The target is an ABM domain-containing protein.

Target sequence: MSEIINLQATFIPNEGESFRVKLALDIAIEQVVEEAGCIQYEITEESNDKIVLTEQWASKEDLDAHSKGIAVQDLNESLSALLAEPVKLERS

Starting nanobody (VHH), numbered sequentially along the chain: EVQLVESGGGLVQPGRSLTLSCAASGFSIYAYRMGWYRQAPGKQRELVAAIYGGDTEYADSVKGRFTISRDNAKNSIYLQMNSLRPEDTALYYCAAKTMYGSGTYWGQGTQVTVSS

In silico complex, binder last:
């Protein structure tokens, strides 16, 4: 039986980089919302100091596929050197 | 606050076993690539074992002797270390990395010493 997975990812941009982080996330969102099992994938909090991405996935398998997918790979490339801290990911 | 706290290290004789534990707080390990690294004096830190989803990865030097496992309910990972050798002596670190970005969270480490 599949269990719906709720996540929040918190991105802390380097000073002056929040615009670039937001842009990278916006591009990723356009791709990820088309992935199998993606129920929610959107920015739910945004400031110069913090951006929160809220995610909902239909199953563990869908989330695992997402984690290995091209959208995440491209996002990580775009985020290179833009973050002050490791991304925090919480199950909500 | 994100924290990783290792425990279970100690002094053991060659051929014996130890189980290391790493308890995480401030985040859920469910969506993280979790791992054990070790660093002997004067050496570089090296990957020992990692786990993400159902996938595990081991350094060649520990395959068949060490087993990493995960307990999402306890928000913890473990390293079962069997057939310990003097060259396994090192400070063992817990590490956590999400699918996003390149940053890694590190624990403070637990010492494992294998000696007669």
């Amino acid at each position: 039986m599949s269990e719906i997975i709720n996540l929040q990812a918190t991105f802390i941009p380097n000073e002056g980089e929040s615009f670039r982080v937001k842009l990278a996330l916006d591009i990723a969102i356009e791709q990820v919302v088309e992935e199998a099992g993606c129920i929610q994938y959107e920015i739910t909090e945004e400031s110069n100091d913090k951006i929160v991405l809220t995610e909902q996935w239909a199953s563990k398998e869908d989330l695992d596929a997402h984690s290995k997918g091209i959208a995440v790979q491209d996002l990580n490339e775009s985020l290179s050197a833009l973050l002050a801290e490791p991304v925090k990911l919480e199950r909500s | 606050e994100v924290q990783l706290v290792e425990s279970g290290g100690g002094l053991v004789q060659p051929g014996r076993s130890l189980t290391l534990s790493c308890a995480a707080s401030g985040f859920s390990i469910y969506a993280y690539r979790m791992g054990w690294y070790r660093q002997a004096p004067g050496k570089q830190r090296e990957l020992v074992a990692a786990i993400y989803g159902g996938d595990t990865e081991y350094a060649d030097s520990v395959k068949g002797r060490f087993t990493i496992s995960r307990d999402n309910a306890k928000n913890s990972i473990y390293l079962q270390m069997n057939s310990l050798r003097p060259e396994d002596t090192a400070l063992y670190y817990c590490a956590a990395k999400t699918m996003y970005g390149s940053g890694t969270y590190w624990g403070q480490g637990t010492q494992v010493t294998v000696s007669s």

All structures and outcomes below are computed predictions, and none has been checked by experiment.

## Round 1: Y100V

Y100V, in CDR3, is predicted to bind far worse than the starting design. The binder's Tyr100 lies against target Ala9, Phe11, Leu53, Glu55, Val72, Leu75 and Val87, and hydrogen-bonds to target Tyr41, Glu55 and His66. Valine cannot be placed reliably. It is probably too short to fill this pocket, and it has no hydroxyl for the polar groups there. Tyr100 stays.

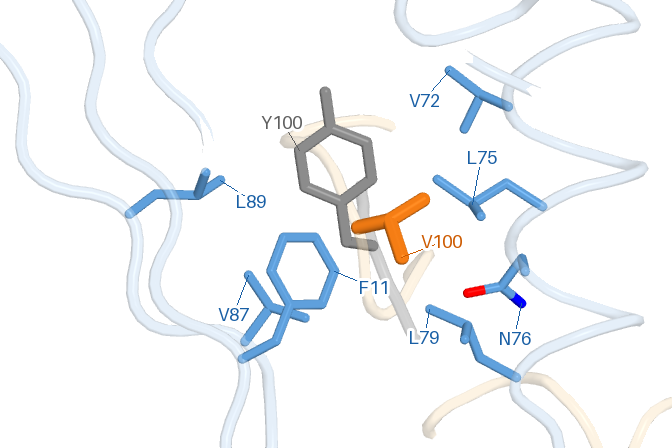
Y100V, with the old side chain in gray, the new one in orange, and target residues including Phe11, Val72, Leu75 and Val87 in blue. Dashes in these pictures mark polar contacts in a single prediction; a bond that most other predictions lack is treated as absent in the text.

## Round 2: T98W

The predicted effect of T98W, also in CDR3, is strongly negative. The binder's Thr98 rests on Leu89 in a target strand, whereas the tryptophan variant has no dependable modelled position. A bulky indole may simply not fit beside the strand. Threonine is retained.

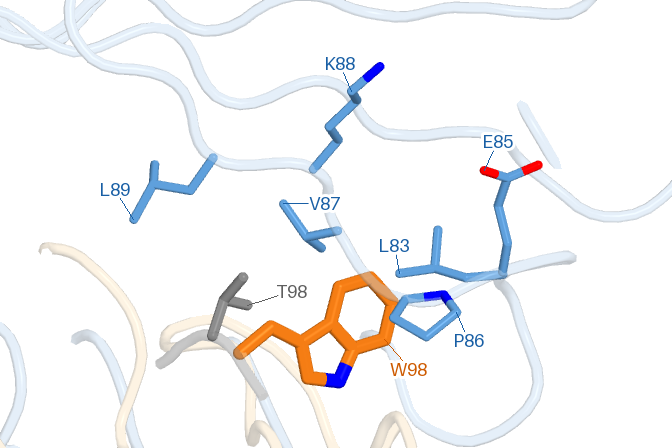
T98W beside target Pro86, Val87, Lys88 and Leu89.

## Round 3: Y105E

With Y105E in CDR3, the nanobody is predicted to bind worse. Its Tyr105 leans on Pro86 in a target loop and hydrogen-bonds to that residue's backbone. A charged glutamate cannot donate such a bond, but its placement is uncertain, so the cause of the loss remains open. The substitution is dropped.

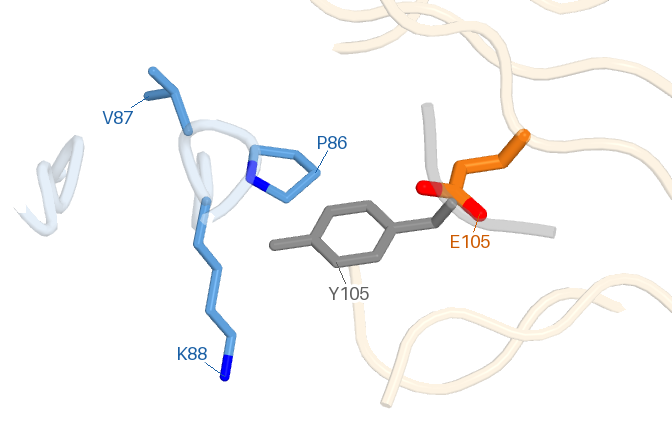
Y105E near target Pro86, Val87 and Lys88.

## Round 4: A31L

A31L, in CDR1, is computed to be favorable. Alanine touches only target Leu89, while leucine also reaches target Leu7, Glu90 and Arg91. Covering more of the strand surface with a nonpolar side chain appears to outweigh the packing lost elsewhere, between binder Tyr30 and target Ile5 and between binder Tyr100 and target Leu53. This becomes the best design so far.

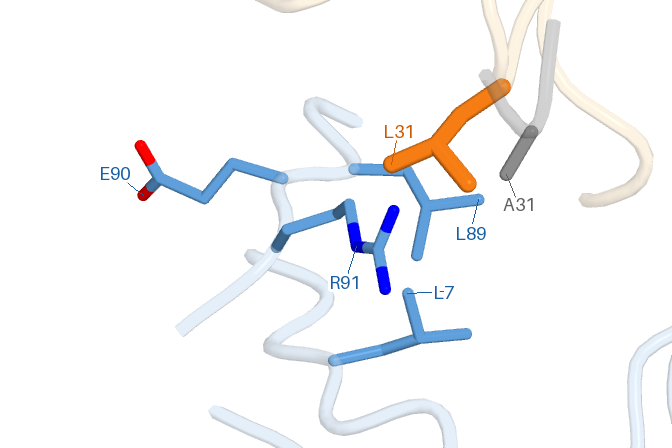
A31L among target Leu7, Leu89, Glu90 and Arg91.

## Round 5: G53S

Adding G53S in CDR2 has a positive predicted effect. The binder's Gly53 makes no lasting contact, but serine hydrogen-bonds to Asp64 on a target helix. A small hydroxyl donor suits a carboxylate, which plausibly accounts for the gain. Ser53 is carried forward with Leu31.

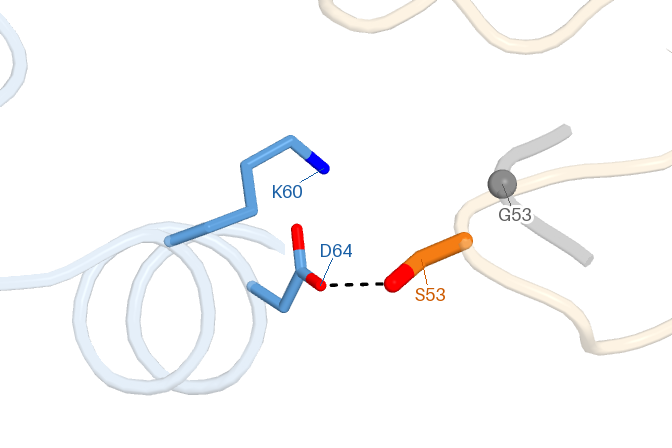
G53S with target Lys60 and Asp64.

## Round 6: M99Y

The CDR3 substitution M99Y is computed to be unfavorable against the best design so far. The binder's Met99 fits against target His66, Ser67 and Val72, and its backbone hydrogen-bonds to target Asn76. Tyrosine keeps most of this but trades Val72 for target Leu89, and the binder's framework Val2 loses touch with target Lys88. A flexible methionine may follow this helical surface better than a rigid ring does. Met99 stays.

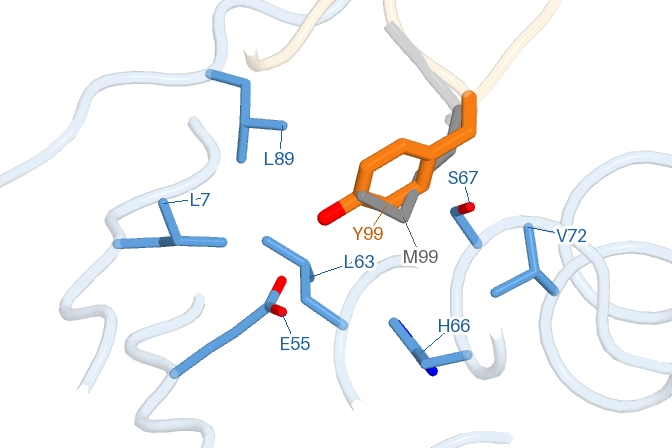
M99Y amid target residues including His66, Ser67, Val72 and Leu89.

## Round 7: T98I

The T98I variant is predicted to bind much worse. Isoleucine contacts target Val87 in place of Leu89. Binder Met99 also comes away from target His66 and Val72, and binder Val2 from target Lys88. These losses suggest that even a modestly larger, wholly nonpolar residue here shifts how CDR3 sits, in keeping with the tryptophan result. Thr98 is kept.

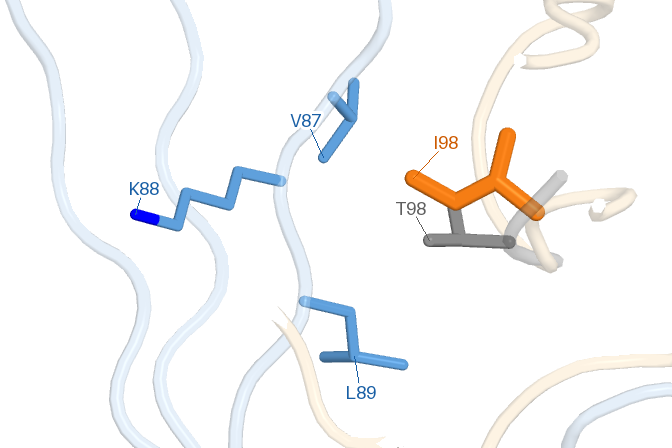
T98I beside target Val87, Lys88 and Leu89.

## Round 8: L31W

L31W in CDR1 leaves predicted binding about the same. Tryptophan keeps target Leu7 and Arg91, gives up Leu89 and Glu90, and reaches Ile5, Lys60 and Leu63. Hydrogen bonds appear between the binder's Gly26 backbone and target Lys88, and between binder Ser53 and target Lys60.

However, binder Tyr52 loses its hydrogen bond to target Ser67, and binder Met99 loses contact with target His66 and Val72. The gains from the large ring seem to be offset by disturbance of the other loops. Leu31 remains in the best design so far.

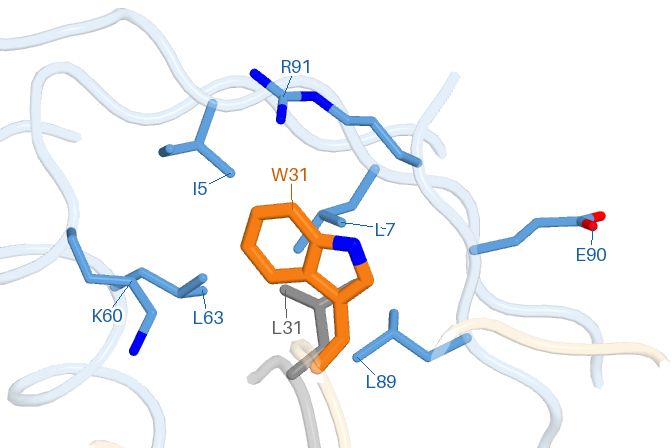
L31W surrounded by target residues including Ile5, Leu7, Lys60, Leu63 and Arg91.

## Round 9: S28E

With S28E in CDR1, the design is predicted to bind better. Serine only grazes target Arg91, whereas the longer glutamate lies along it and forms a salt bridge. The backbone hydrogen bond from binder Gly26 to target Lys88 also returns. Added reach and complementary charge are the likely reasons for the gain, and Glu28 joins Leu31 and Ser53.

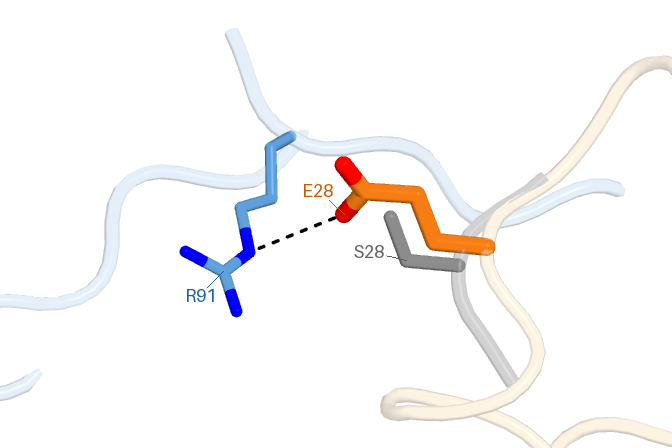
S28E next to target Arg91.

## Round 10: G26D

The predicted effect of G26D, in CDR1, is neutral. Aspartate preserves glycine's backbone hydrogen bond to target Lys88 and adds a salt bridge to the same lysine. The contacts do not explain why this brings no benefit, though an exposed ion pair often barely repays the cost of shedding water. Gly26 stays.

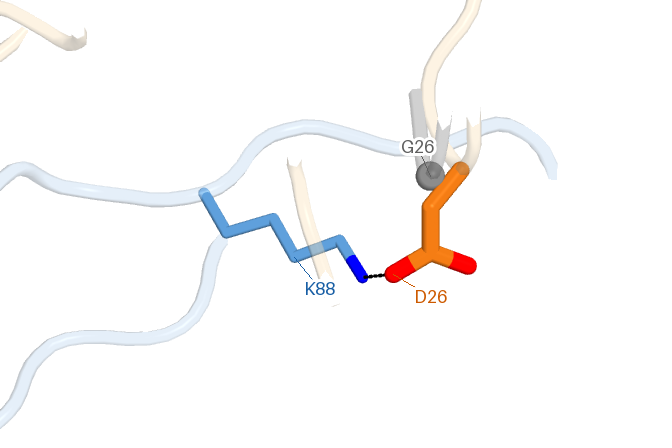
G26D next to target Lys88.

## Round 11: Y52F

Y52F, in CDR2, is computed to be unfavorable. In the best design so far, binder Tyr52 hydrogen-bonds to target Asp64 and sits against both Asp64 and Ser67. Phenylalanine retains only the Ser67 contact, and binder Tyr100 loses its packing with target Leu53. Since the substitution removes just the hydroxyl, that group probably helps anchor the ring on the helix. Tyrosine is retained.

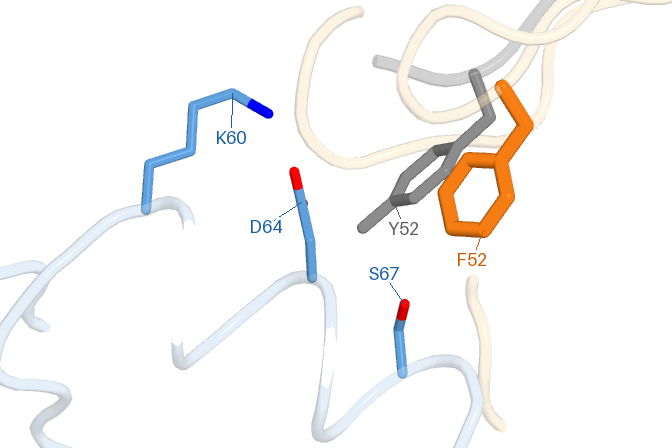
Y52F with target Lys60, Asp64 and Ser67.

## Round 12: Y52D

At the same position, Y52D has a negative predicted effect. Aspartate gives up tyrosine's contacts with target Asp64 and Ser67 and finds no stable partner, while the salt bridge between binder Asp55 and target Lys68 disappears. Like phenylalanine, it lacks a donor for Asp64, and its charge may also be unwelcome near that carboxylate. Tyr52 stays.

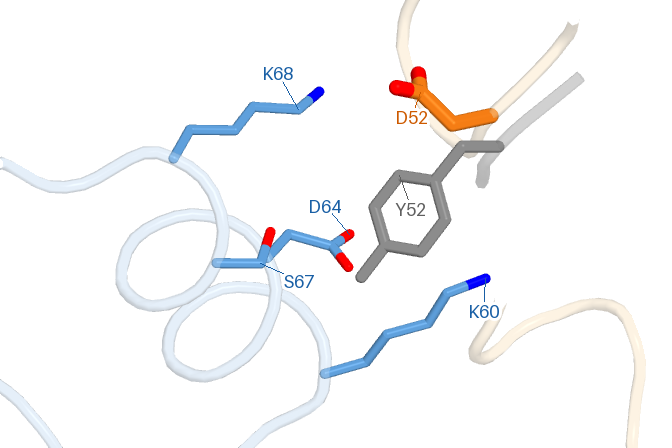
Y52D with target Lys60, Asp64, Ser67 and Lys68.

## Round 13: G101L

G101L in CDR3 is computed to be strongly unfavorable. The binder's Gly101 hydrogen-bonds through its backbone to target Asn76, but leucine merely rests against that residue. Next door, binder Tyr100 loses its packing with target Leu53 and Glu55 and its hydrogen bond to target His66. The added side chain likely holds the loop off the helix and partly unseats the tyrosine. Glycine is kept.

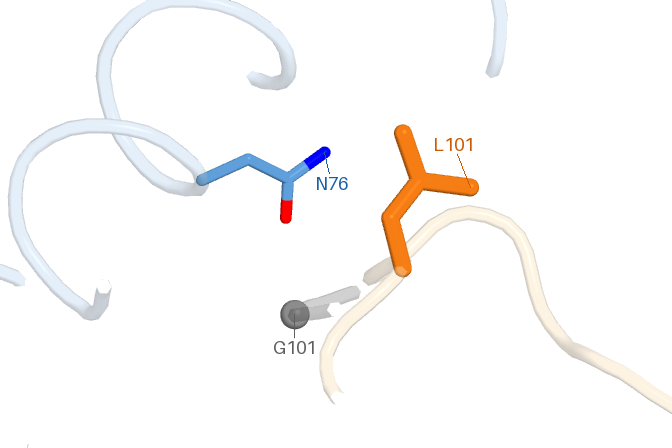
G101L beside target Asn76.

## Round 14: L31F

The L31F variant is predicted to bind better than the best design so far. Leucine at this CDR1 position now touches target Leu7, Leu89 and Glu90. Phenylalanine instead spans target Ile5, Leu7 and Arg91 on the strands and Lys60 and Leu63 on a helix, while binder Tyr30 loses contact with Arg91.

Tryptophan reaches the same patch in round 8, but phenylalanine does so without costing binder Met99 its contacts. It may therefore be large enough to fill the space without crowding it, although the two rings are tried in slightly different designs. Phe31 is carried forward with Glu28 and Ser53.

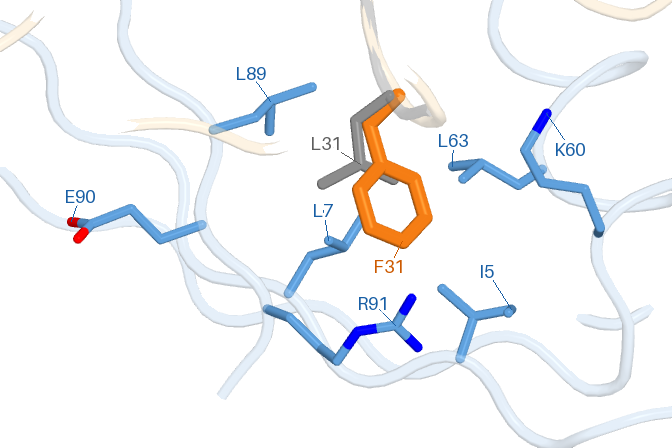
L31F among target residues including Ile5, Leu7, Lys60, Leu63 and Arg91.

## Round 15: M99E

For M99E in CDR3, the predicted effect is negative. Glutamate keeps the backbone hydrogen bond to target Asn76 and the contacts with Ser67 and Val72, but loses methionine's packing with target Leu63 and His66. It also brings a negative charge close to target Glu55. Repulsion and reduced packing probably outweigh a regained hydrogen bond from binder Tyr52 to target Ser67. Met99 stays.

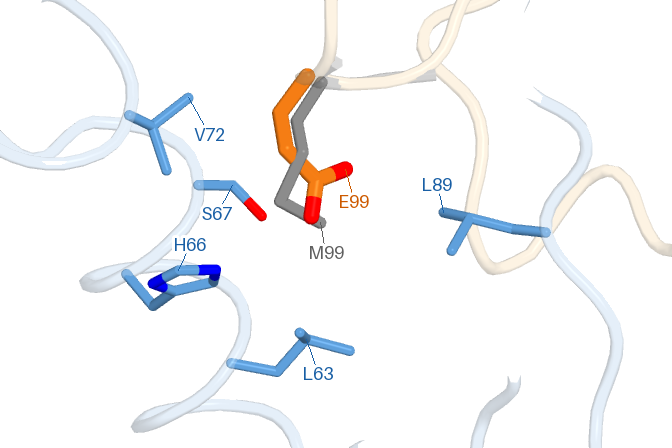
M99E amid target Leu63, His66, Ser67, Val72 and Leu89.

## Round 16: D55E

D55E, in the binder's CDR2, makes essentially no difference to predicted binding. Aspartate and glutamate each form a salt bridge with target Lys68, whose flexible side chain can presumably accommodate either length. The binder keeps Asp55.

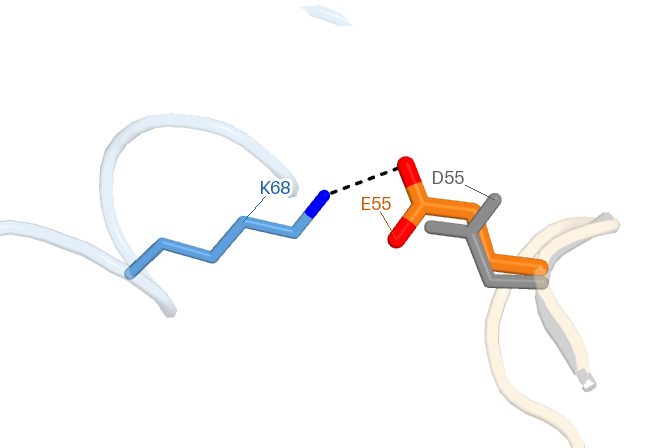
D55E next to target Lys68.

## Round 17: Y105E

Repeated on the best design so far, the CDR3 substitution Y105E is computed to be roughly neutral. Glutamate still lies against target Pro86 but lacks tyrosine's hydrogen bond to its backbone. The same change is unfavorable in round 3, so its effect depends on the rest of the design. Perhaps the added CDR1 and CDR2 contacts make the binder less reliant on this one. Tyr105 is retained.

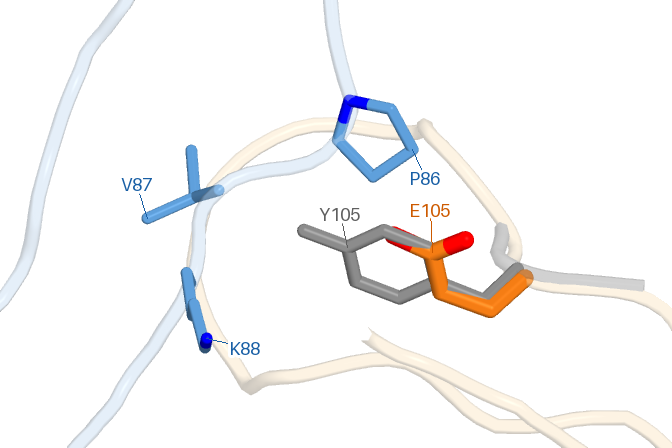
Y105E beside target Pro86, Val87 and Lys88.

## The resulting design

The best design overall carries S28E, A31F and G53S. It is predicted to bind far better than the starting nanobody, and its interface is modelled with confidence.

Final sequence: EVQLVESGGGLVQPGRSLTLSCAASGFEIYFYRMGWYRQAPGKQRELVAAIYSGDTEYADSVKGRFTISRDNAKNSIYLQMNSLRPEDTALYYCAAKTMYGSGTYWGQGTQVTVSS

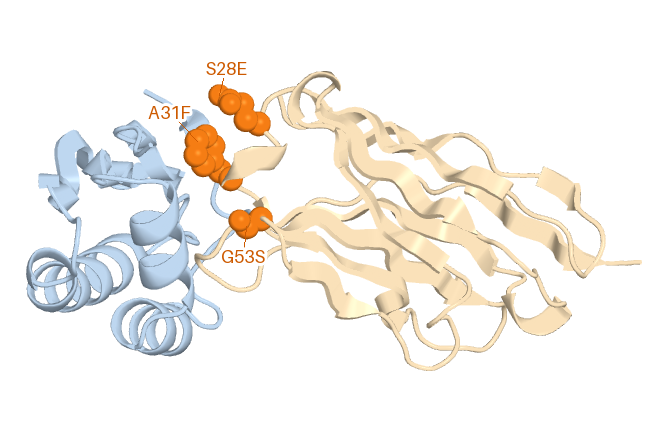
The whole final complex, with the target in pale blue, the binder in pale orange and the side chains that differ from the start as orange spheres.

## What this target wants from a binder

The predictions favor a closely fitted CDR3 built around Tyr100, whose ring fills a largely hydrophobic pocket while it hydrogen-bonds to target Tyr41, Glu55 and His66. Around it, they favor a small threonine at binder position 98, a flexible, uncharged methionine at 99, and glycine at 101, where the backbone meets target Asn76.

The predicted gains come from CDR1 and CDR2. Binder position 31 prefers a hydrophobic side chain, with phenylalanine the best of those tried, and position 28 benefits from a glutamate that reaches target Arg91. Hydroxyl donors at binder positions 52 and 53 suit target Asp64. Either acidic residue serves at binder position 55, opposite target Lys68.

The largest predicted losses come from shrinking binder Tyr100 to valine or adding bulk at 98 or 101. Also best avoided are tyrosine or a negative charge at 99 and removal of the hydroxyl at 52, while tyrosine remains the safer choice at 105. Extra contacts do not guarantee better predicted binding: neither tryptophan in place of leucine at 31 nor a new salt bridge from 26 brings a net gain.